User: A tyrosine on the first helix of KhpA, an RNA-binding protein from Chloroflexota, sits in the site this antibody Fv is modelled against.
The target sequence: MERDLVEYIAKNLVNHPDKVEIYTKRTRSAFIIKLHVMQGDMGRVIGKQGRVANAIRTLLKATDNDKKHNRVILEIN
The starting Fv: VH: EVQLVESGGGLVQPGGSLRLSCEASEIILRSSTLNWVRQAPGKGLEWVSIIFKSFFTRYADSVKGRFTISRDNSKNTMYLQMNSLRAEDTAVYYCARQGIYFTMDFWGQGTLVTVSS VL: QSVLTQPPSVSAAPGQKVTISCSGSSSKYFPDGFSWYQQLPGTAPKLLIYDTKKRRSGIPDRFSGSKSGTSATLGITGLQTGDEADYYCGTLDLGKLRTVFGGGTKLTVL

In silico complex, binder last:
């Protein structure tokens, strides 16, 4: 499940795993995963030039076998 | 206290199959993400597979399609079904619990798999 | 395949200190989350250091982790014959989002 994968990755990247929060929203065209981390952990989750965030998004695309919606969207705030 | 015990290793011919087991001694297993890591004789550590508490699985490219990781939380046991075994699969296979920061914080003692004619 | 580079071996006398380096491309590996494992002869690996510098509970403070330039470093002071082991670094492979290990370093205590 995409939520569990995002939670696992985020909690292992950050200095404050107890402050990781994940919210989900399903729309007609997308499943949206909203990841919140402490401000000081933002750089770990995004990475230089977005490399970490892009890696997570790529992995979510590779694991999406559900045809109920067009895409999975990861938002990091 | 977490203890992980692997079993099921042995000698098998190329093309054969084995099923490895990893039994945990505590109820932590159902809340844990678990890995298989192997080490060929005289070589380094190679990650093989991971199973999440949600039953989602991932595999190293070298074993994808041949190995299947699974778990039975009622038995506190993780499994590795190994099919179409090759000589390069010869290794000690370790069960390892996923820790924080992508570490493996508890390891079993390993079970030896030998693939040889 | 080992893509994290470690020296194949290091040695020092009892009581001395030694360092073991671990490096990899920052475009492929998470540079802030190195781990170190000790594998004594005939035993399973044991986690020593996580998150580059943090010592696991129960590990003596003569084991330390640091970052030196673009590489992680394991330091061992007051070497004992019981420290003779293989040492592996690990970090996150960004392409696969999973642990990758270095090739290992054999420490000999002479």
């Amino acid at each position: 499940m995409e939520r569990d994968l995002v939670e696992y990755i985020a909690k292992n990247l950050v200095n404050h795993p107890d402050k990781v929060e994940i919210y989900t929203k399903r729309t007609r065209s997308a499943f949206i995963i909203k990841l919140h981390v402490m401000q000081g952990d933002m750089g770990r989750v995004i990475g230089k030039q977005g490399r970490v965030a892009n890696a997570i998004r790529t992995l979510l695309k590779a694991t999406d076998n559900d045809k109920k919606h067009n895409r999975v969207i990861l938002e990091i705030n | 206290e977490v203890q992980l015990v692997e079993s099921g290793g042995g000698l098998v011919q190329p093309g054969g199959s084995l099923r490895l087991s990893c039994e945990a001694s505590e109820i932590i297993l159902r809340s844990s993400t678990l890995n298989w890591v192997r080490q060929a004789p005289g070589k380094g550590l190679e990650w093989v597979s991971i199973i999440f508490k949600s039953f989602f699985t991932r595999y190293a490219d070298s074993v994808k399609g041949r190995f299947t990781i699974s778990r039975d939380n009622s038995k506190n046991t993780m499994y590795l079904q190994m099919n179409s075994l090759r000589a390069e699969d010869t290794a000690v296979y370790y069960c390892a619990r996923q820790g924080i920061y992508f570490t493996m914080d508890f390891w079993g003692q390993g079970t030896l798999v030998t693939v040889s004619s | 395949q080992s893509v994290l580079t470690q020296p194949p071996s290091v040695s020092a006398a009892p009581g001395q200190k030694v360092t073991i380096s671990c490096s990899g491309s920052s475009s492929k590996y998470f540079p802030d989350g190195f781990s170190w494992y000790q594998q004594l002869p005939g035993t399973a690996p044991k986690l020593l250091i996580y998150d580059t510098k943090k010592r696991r509970s129960g590990i003596p403070d003569r084991f330390s982790g640091s970052k030196s330039g673009t590489s992680a470093t394991l330091g061992i002071t007051g070497l004992q014959t019981g420290d003779e082991a293989d040492y592996y670094c690990g970090t996150l492979d960004l392409g696969k989002l999973r642990t990758v290990f270095g090739g290992g370093t054999k420490l000999t205590v002479l």
How do the two meet?

Expert: That tyrosine is Y8. All structures and outcomes here are computed predictions, untested by experiment. H: and L: mark the binder's heavy and light chains, target residues have no prefix, and numbering is sequential along each chain.

H:F52 and H:Q98 rest against Y8, while H:F102 spans Y8, I9, N12 and L13. The backbones of H:Y101 and H:F102 hydrogen-bond to N12. L:F30 and L:L97 cover nonpolar residues on the helices, and L:D51 forms a salt bridge with R44. Each trial edits the running best, initially this design.

User: How does H:G99Y alter the interaction?

Expert: The predicted interaction is about the same, so the starting design stays. This CDR-H3 position only grazes N12, as glycine or as tyrosine, and the added ring finds no new partner.

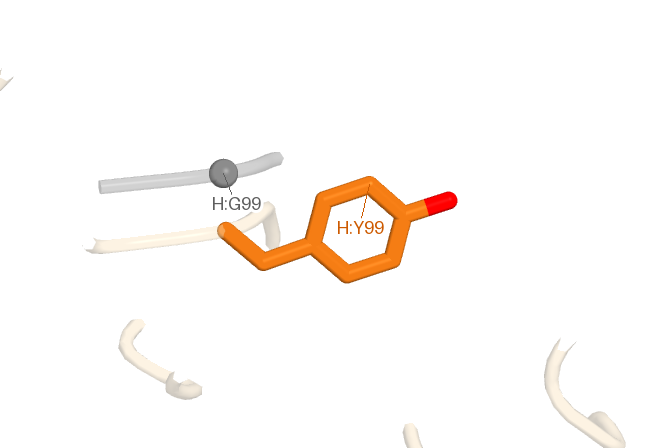
H:G99Y is shown with no target residue near enough to draw; close-ups use gray for the old side chain, orange for the new and blue for the target. The close-ups each come from a single predicted structure, whose polar contacts are dashed; a bond that most other predictions lack is treated as absent in the text.

User: What would you anticipate from L:L97K?

Expert: A decline in predicted binding, and the edit is dropped. The CDR-L3 leucine lies against I9, A55, I56 and L59, whereas the lysine variant cannot be placed reliably. A charge is probably costly to bury in that nonpolar patch.

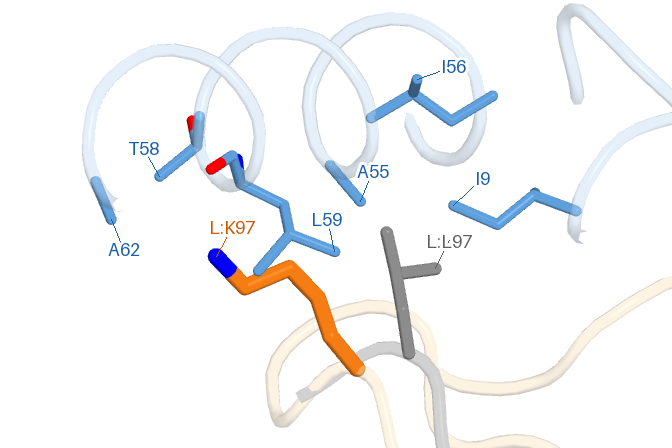
L:L97K is laid onto the earlier pose beside I9, A55, I56 and L59.

User: Would combining H:G99L, L:S26T and L:S27V improve on the running best?

Expert: No, a large setback is predicted, and none is kept. Beforehand, H:G99 skims N12 and the two CDR-L1 serines skim R51; afterwards, the binding arrangement is uncertain. Such faint contacts do not explain the loss, and no single edit can be blamed.

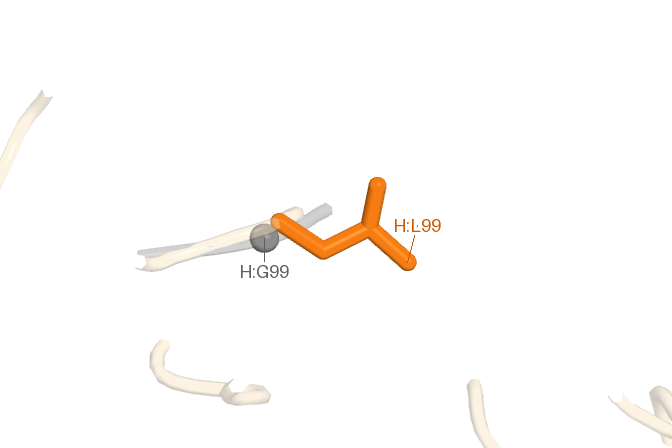
H:G99L is laid onto the earlier pose, with no target residue close enough to draw.

User: Does H:F52L leave the binder holding the target better or worse than the running best?

Expert: Far better in the prediction, making this the running best. In CDR-H2, phenylalanine touches L5 and Y8, while leucine keeps only Y8. Elsewhere, H:T33 gains Y8 and L:L94 gains I9, although L:L97 leaves I9, A55 and I56, and L:K54 nears the similarly charged R44. The smaller side chain may let the whole interface settle differently.

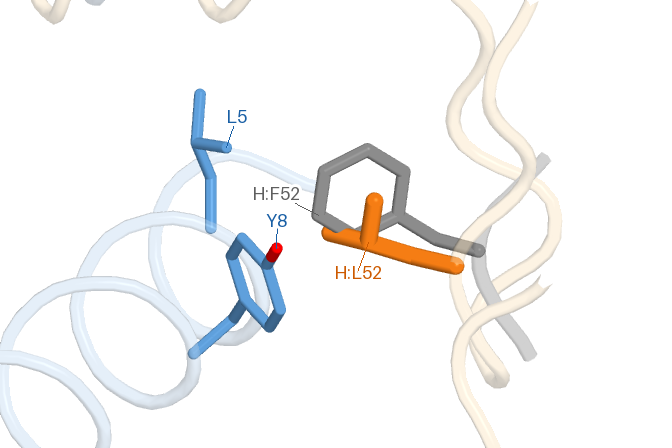
H:F52L is shown with L5 and Y8.

User: What does L:G95E do to complex formation?

Expert: Complex formation is predicted to be strongly disfavoured, so glycine stays. It lies lightly against A55, T58 and L59 from CDR-L3, while glutamate holds no lasting contact. L:L97 regains A55 and I56, but H:T33 loses Y8 and L:K54 loses a hydrogen bond to N15. The loop may need glycine's small size or flexibility.

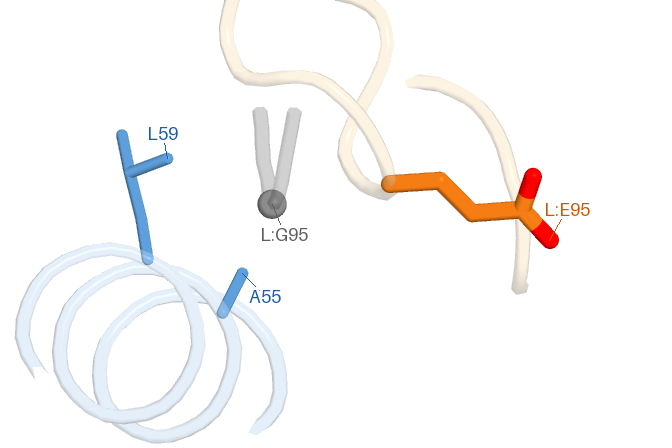
L:G95E appears beside A55 and L59.

User: How do H:L52I, H:F56T and L:L94E together alter the interaction?

Expert: The modelled interaction is diminished, and all three are discarded. H:I52 still meets Y8, but H:T56 only brushes T63, where H:F56 covers M1 and L5. L:E94 trades leucine's contacts with I9, A55 and I56 for V52 and a hydrogen bond to the K48 backbone. The binder shifts, and H:Y101 loses its bond to N12. Lost nonpolar contact may matter, though the edits' effects cannot be separated.

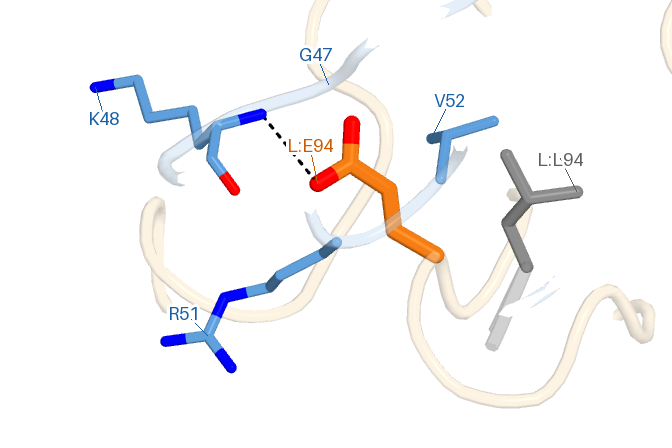
L:L94E is shown with G47, K48, R51 and V52, the old binder laid onto the new pose.

User: What would you expect from H:L52A?

Expert: A steep decline in predicted binding, so leucine remains. Alanine loses hold of Y8, the binder moves, and both the H:Y101 bond to N12 and the L:L94 contact with I9 disappear. Since phenylalanine also fares worse than leucine, this position seems to suit an intermediate size.

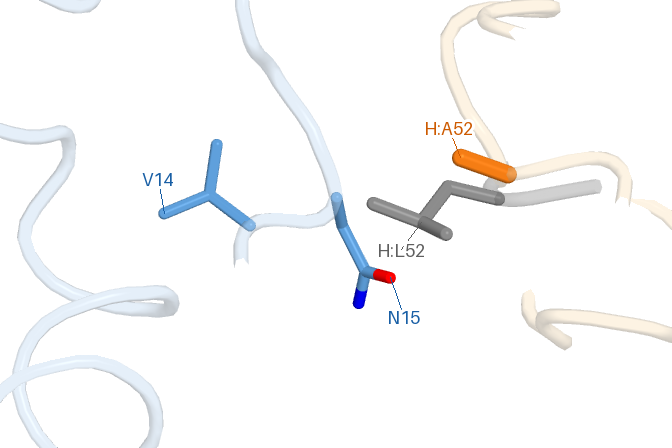
H:L52A is shown with V14 and N15, the old binder laid onto the new pose.

User: Would swapping in L:F30R be an improvement?

Expert: No, it is predicted to be a lateral change and is not kept. The CDR-L1 ring rests on L13, whereas arginine only grazes L13 and V52, and H:S54 loses D4. That ring contact apparently contributes little.

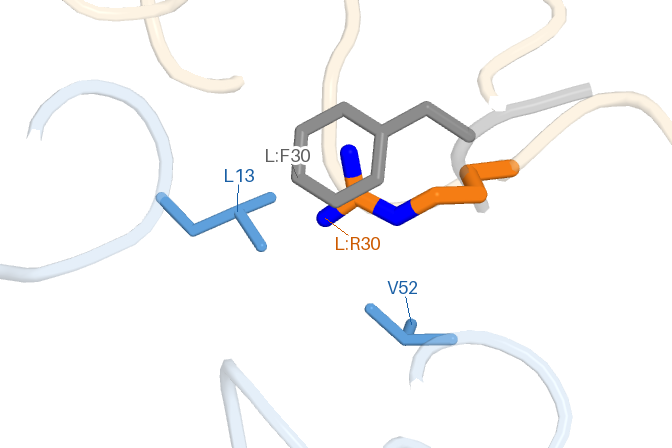
L:F30R appears with L13 and V52.

User: Is binding better or worse with L:L94I?

Expert: Better, as modelled, and this becomes the running best. Both side chains reach I9, A55 and I56 from CDR-L3, so the contacts alone do not explain the gain. Isoleucine branches closer to the backbone and may fit that nonpolar surface more snugly.

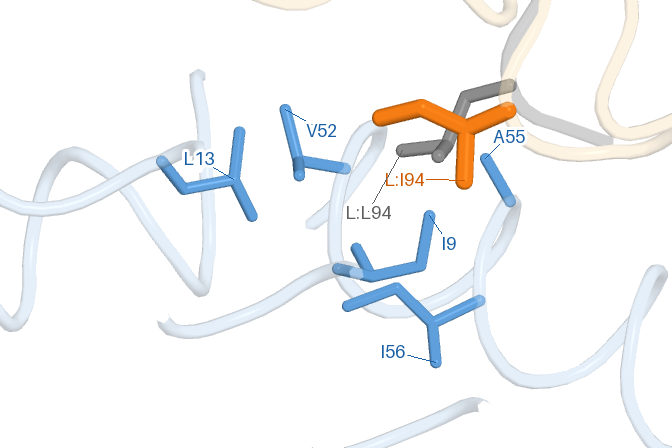
L:L94I is shown among I9, L13, V52, A55 and I56.

User: What is the prediction for complex formation with H:L52R?

Expert: It is predicted to be heavily disfavoured, and the edit is rejected. Leucine sits against Y8, while the arginine variant has no dependable placement. A long, charged side chain presumably fits poorly where a medium nonpolar one does well.

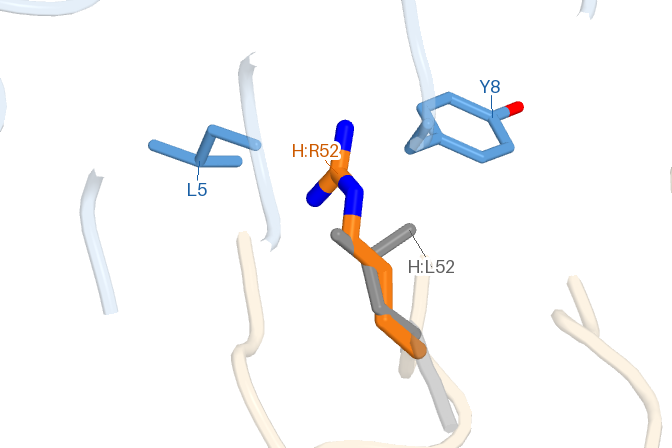
H:L52R is overlaid on the earlier pose near L5 and Y8.

User: How does L:I94R change the interaction?

Expert: The predicted interaction is greatly diminished, so isoleucine stays. Arginine gives up the packing against I9, A55 and I56 and merely skims R51 and A55. L:Y29 also loses A55. New hydrogen bonds elsewhere, to D4 and N12, apparently cannot replace the nonpolar fit.

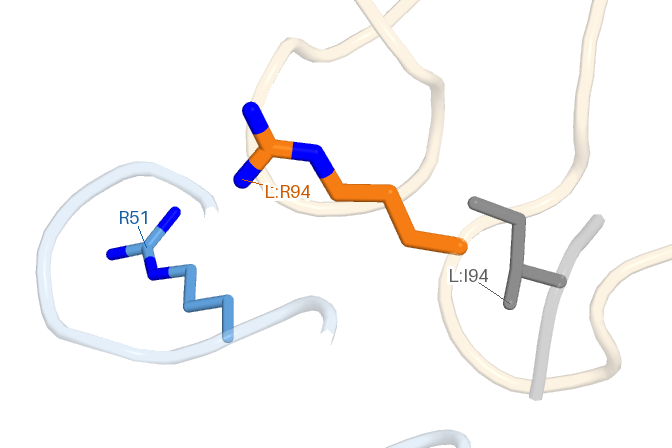
L:I94R is shown near R51, the old binder laid onto the new pose.

User: What outcome would you anticipate for L:D51E?

Expert: A decline in computed binding, so aspartate is retained. Either acid forms the salt bridge from CDR-L2 to R44. With glutamate, L:F30 gains L13, but H:Y101 and L:K54 lose hydrogen bonds to N15, and L:Y29 loses A55. The extra length may preserve the bridge at those contacts' expense.

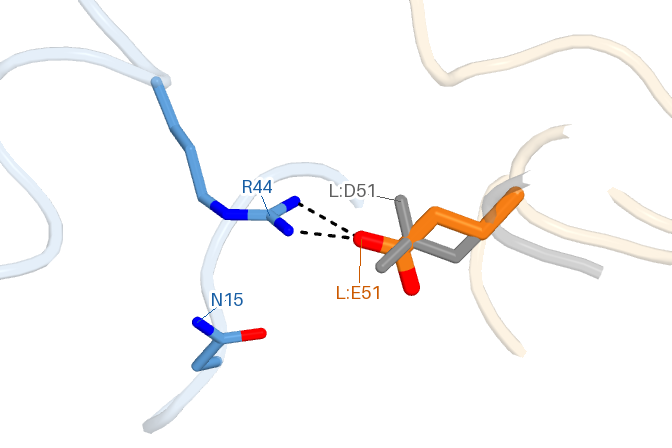
L:D51E appears with N15 and R44.

User: Would the H:R58S variant improve on the running best?

Expert: No, it is a major predicted setback and is set aside. The CDR-H2 arginine has only glancing contact with L59, A62 and T63, yet with serine no trustworthy arrangement emerges. The contacts leave a loss this large unexplained.

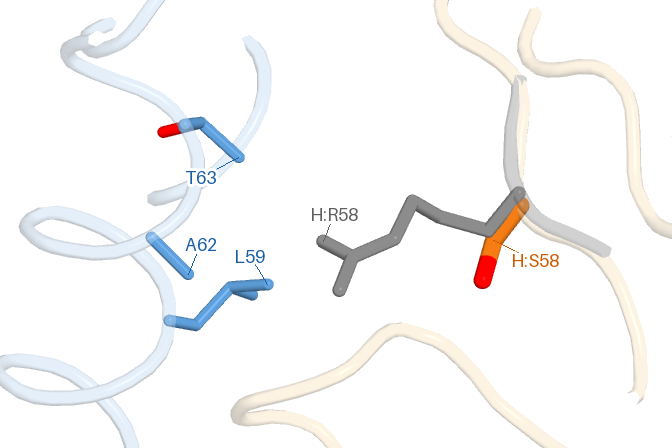
H:R58S is laid onto the earlier pose beside L59, A62 and T63.

User: Tell me whether the H:F102L variant binds the target better or worse than the running best.

Expert: Far worse, by prediction, so phenylalanine stays. This CDR-H3 residue lies across Y8, I9, N12 and L13, with its backbone bonded to N12. The leucine variant cannot be positioned with confidence, suggesting that this surface needs the broad ring as well as nonpolar character.

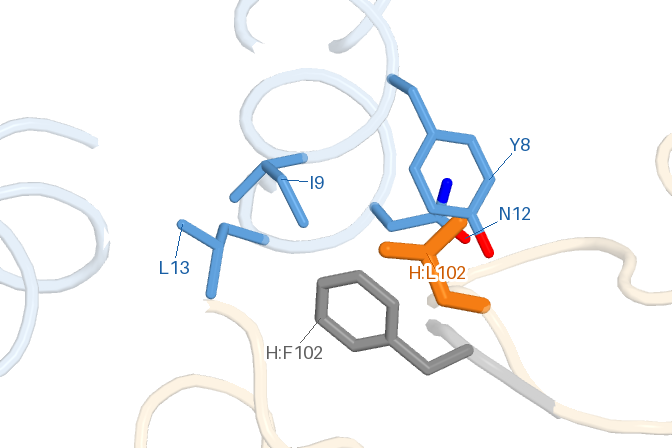
H:F102L is overlaid on the earlier pose with Y8, I9, N12 and L13.

User: How does complex formation fare with L:I94V?

Expert: It is predicted to be strongly disfavoured, and isoleucine is kept. Valine meets R51 and V52 instead of I9, A55 and I56. Despite gains elsewhere, Y8 loses its contact with H:T33 and its hydrogen bond with H:Q98. Valine shares isoleucine's branching but is a carbon shorter, so reach probably matters too.

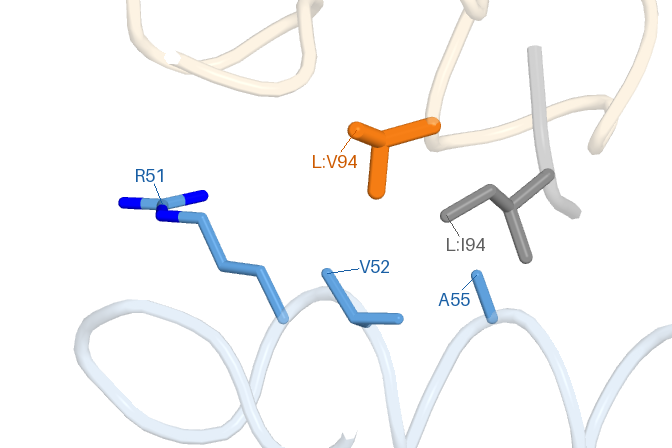
L:I94V is shown with R51, V52 and A55, the old binder laid onto the new pose.

User: How do H:F56V, L:L92F and L:L97F together affect the interaction?

Expert: The predicted interaction is enhanced, and all three enter the running best. H:V56 touches D4 in place of M1, L5 and T63. In CDR-L3, L:F92 rests on Y8, where leucine only grazes I9, and L:F97 adds L5 and I9 to leucine's Y8 and L59. H:I50 also gains Y8. Fuller packing around that tyrosine may explain the gain, but no edit can be credited alone.

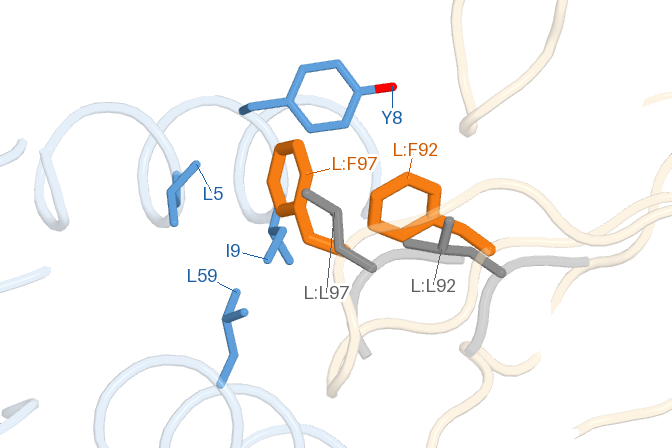
L:L97F and L:L92F are shown with L5, Y8, I9 and L59.

User: What would you expect of H:Q98E?

Expert: Essentially no change in predicted binding, so glutamine stays. Glutamate at this CDR-H3 position still lies against Y8 but loses the hydrogen bond to it, which suggests that bond is dispensable.

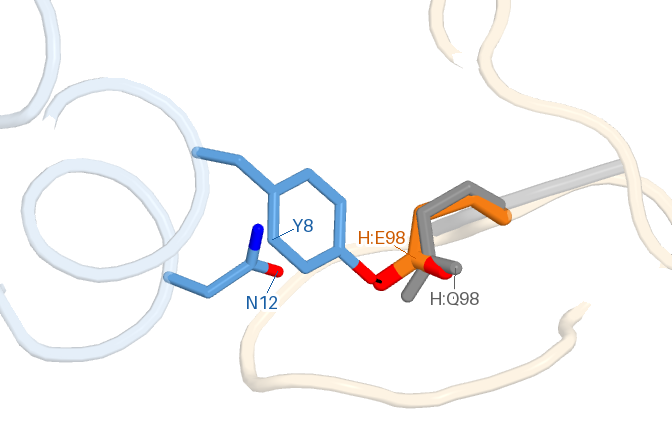
H:Q98E appears beside Y8 and N12.

User: Which design is best overall?

Expert: The one carrying H:F52L, H:F56V, L:L92F, L:L94I and L:L97F. It is predicted to bind far better than the start, with a confidently modelled interface.
Its sequence: VH: EVQLVESGGGLVQPGGSLRLSCEASEIILRSSTLNWVRQAPGKGLEWVSIILKSFVTRYADSVKGRFTISRDNSKNTMYLQMNSLRAEDTAVYYCARQGIYFTMDFWGQGTLVTVSS VL: QSVLTQPPSVSAAPGQKVTISCSGSSSKYFPDGFSWYQQLPGTAPKLLIYDTKKRRSGIPDRFSGSKSGTSATLGITGLQTGDEADYYCGTFDIGKFRTVFGGGTKLTVL

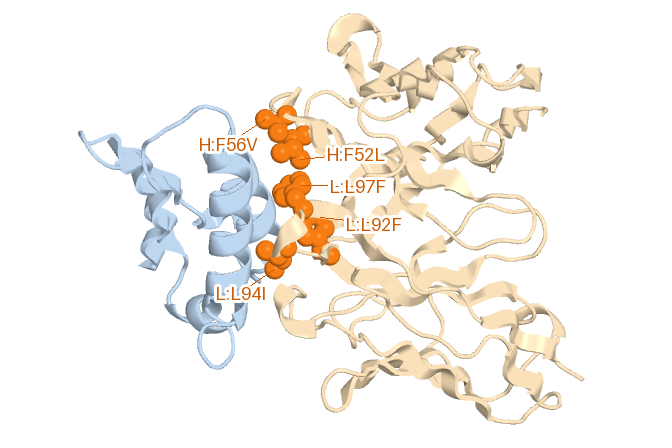
The whole final complex shows the target in pale blue and the binder in pale orange, with side chains that differ from the start as orange spheres.

User: What does this target want from a binder?

Expert: The predictions favour close nonpolar packing around Y8 and across the neighbouring helical surface. Y8 is surrounded by H:T33, H:I50, H:L52, H:Q98, H:F102, L:F92 and L:F97. Shape appears to matter: H:102 favours phenylalanine over leucine, H:52 a medium-sized leucine, and L:94 an isoleucine that reaches I9, A55 and I56. The rings at L:92 and L:97 and the valine at H:56 are supported only as a set.

Polar contacts complete the site. The backbones of H:Y101 and H:F102 bond to N12, H:Y101 also bonds to N15, L:D32 pairs with R51, and L:D51 pairs with R44, where the shorter acid is preferred.

The predictions argue against charges at H:52, L:94, L:95 and L:97, against shrinking H:L52 or L:I94, and against replacing H:R58 with serine, however slight that arginine's contacts look.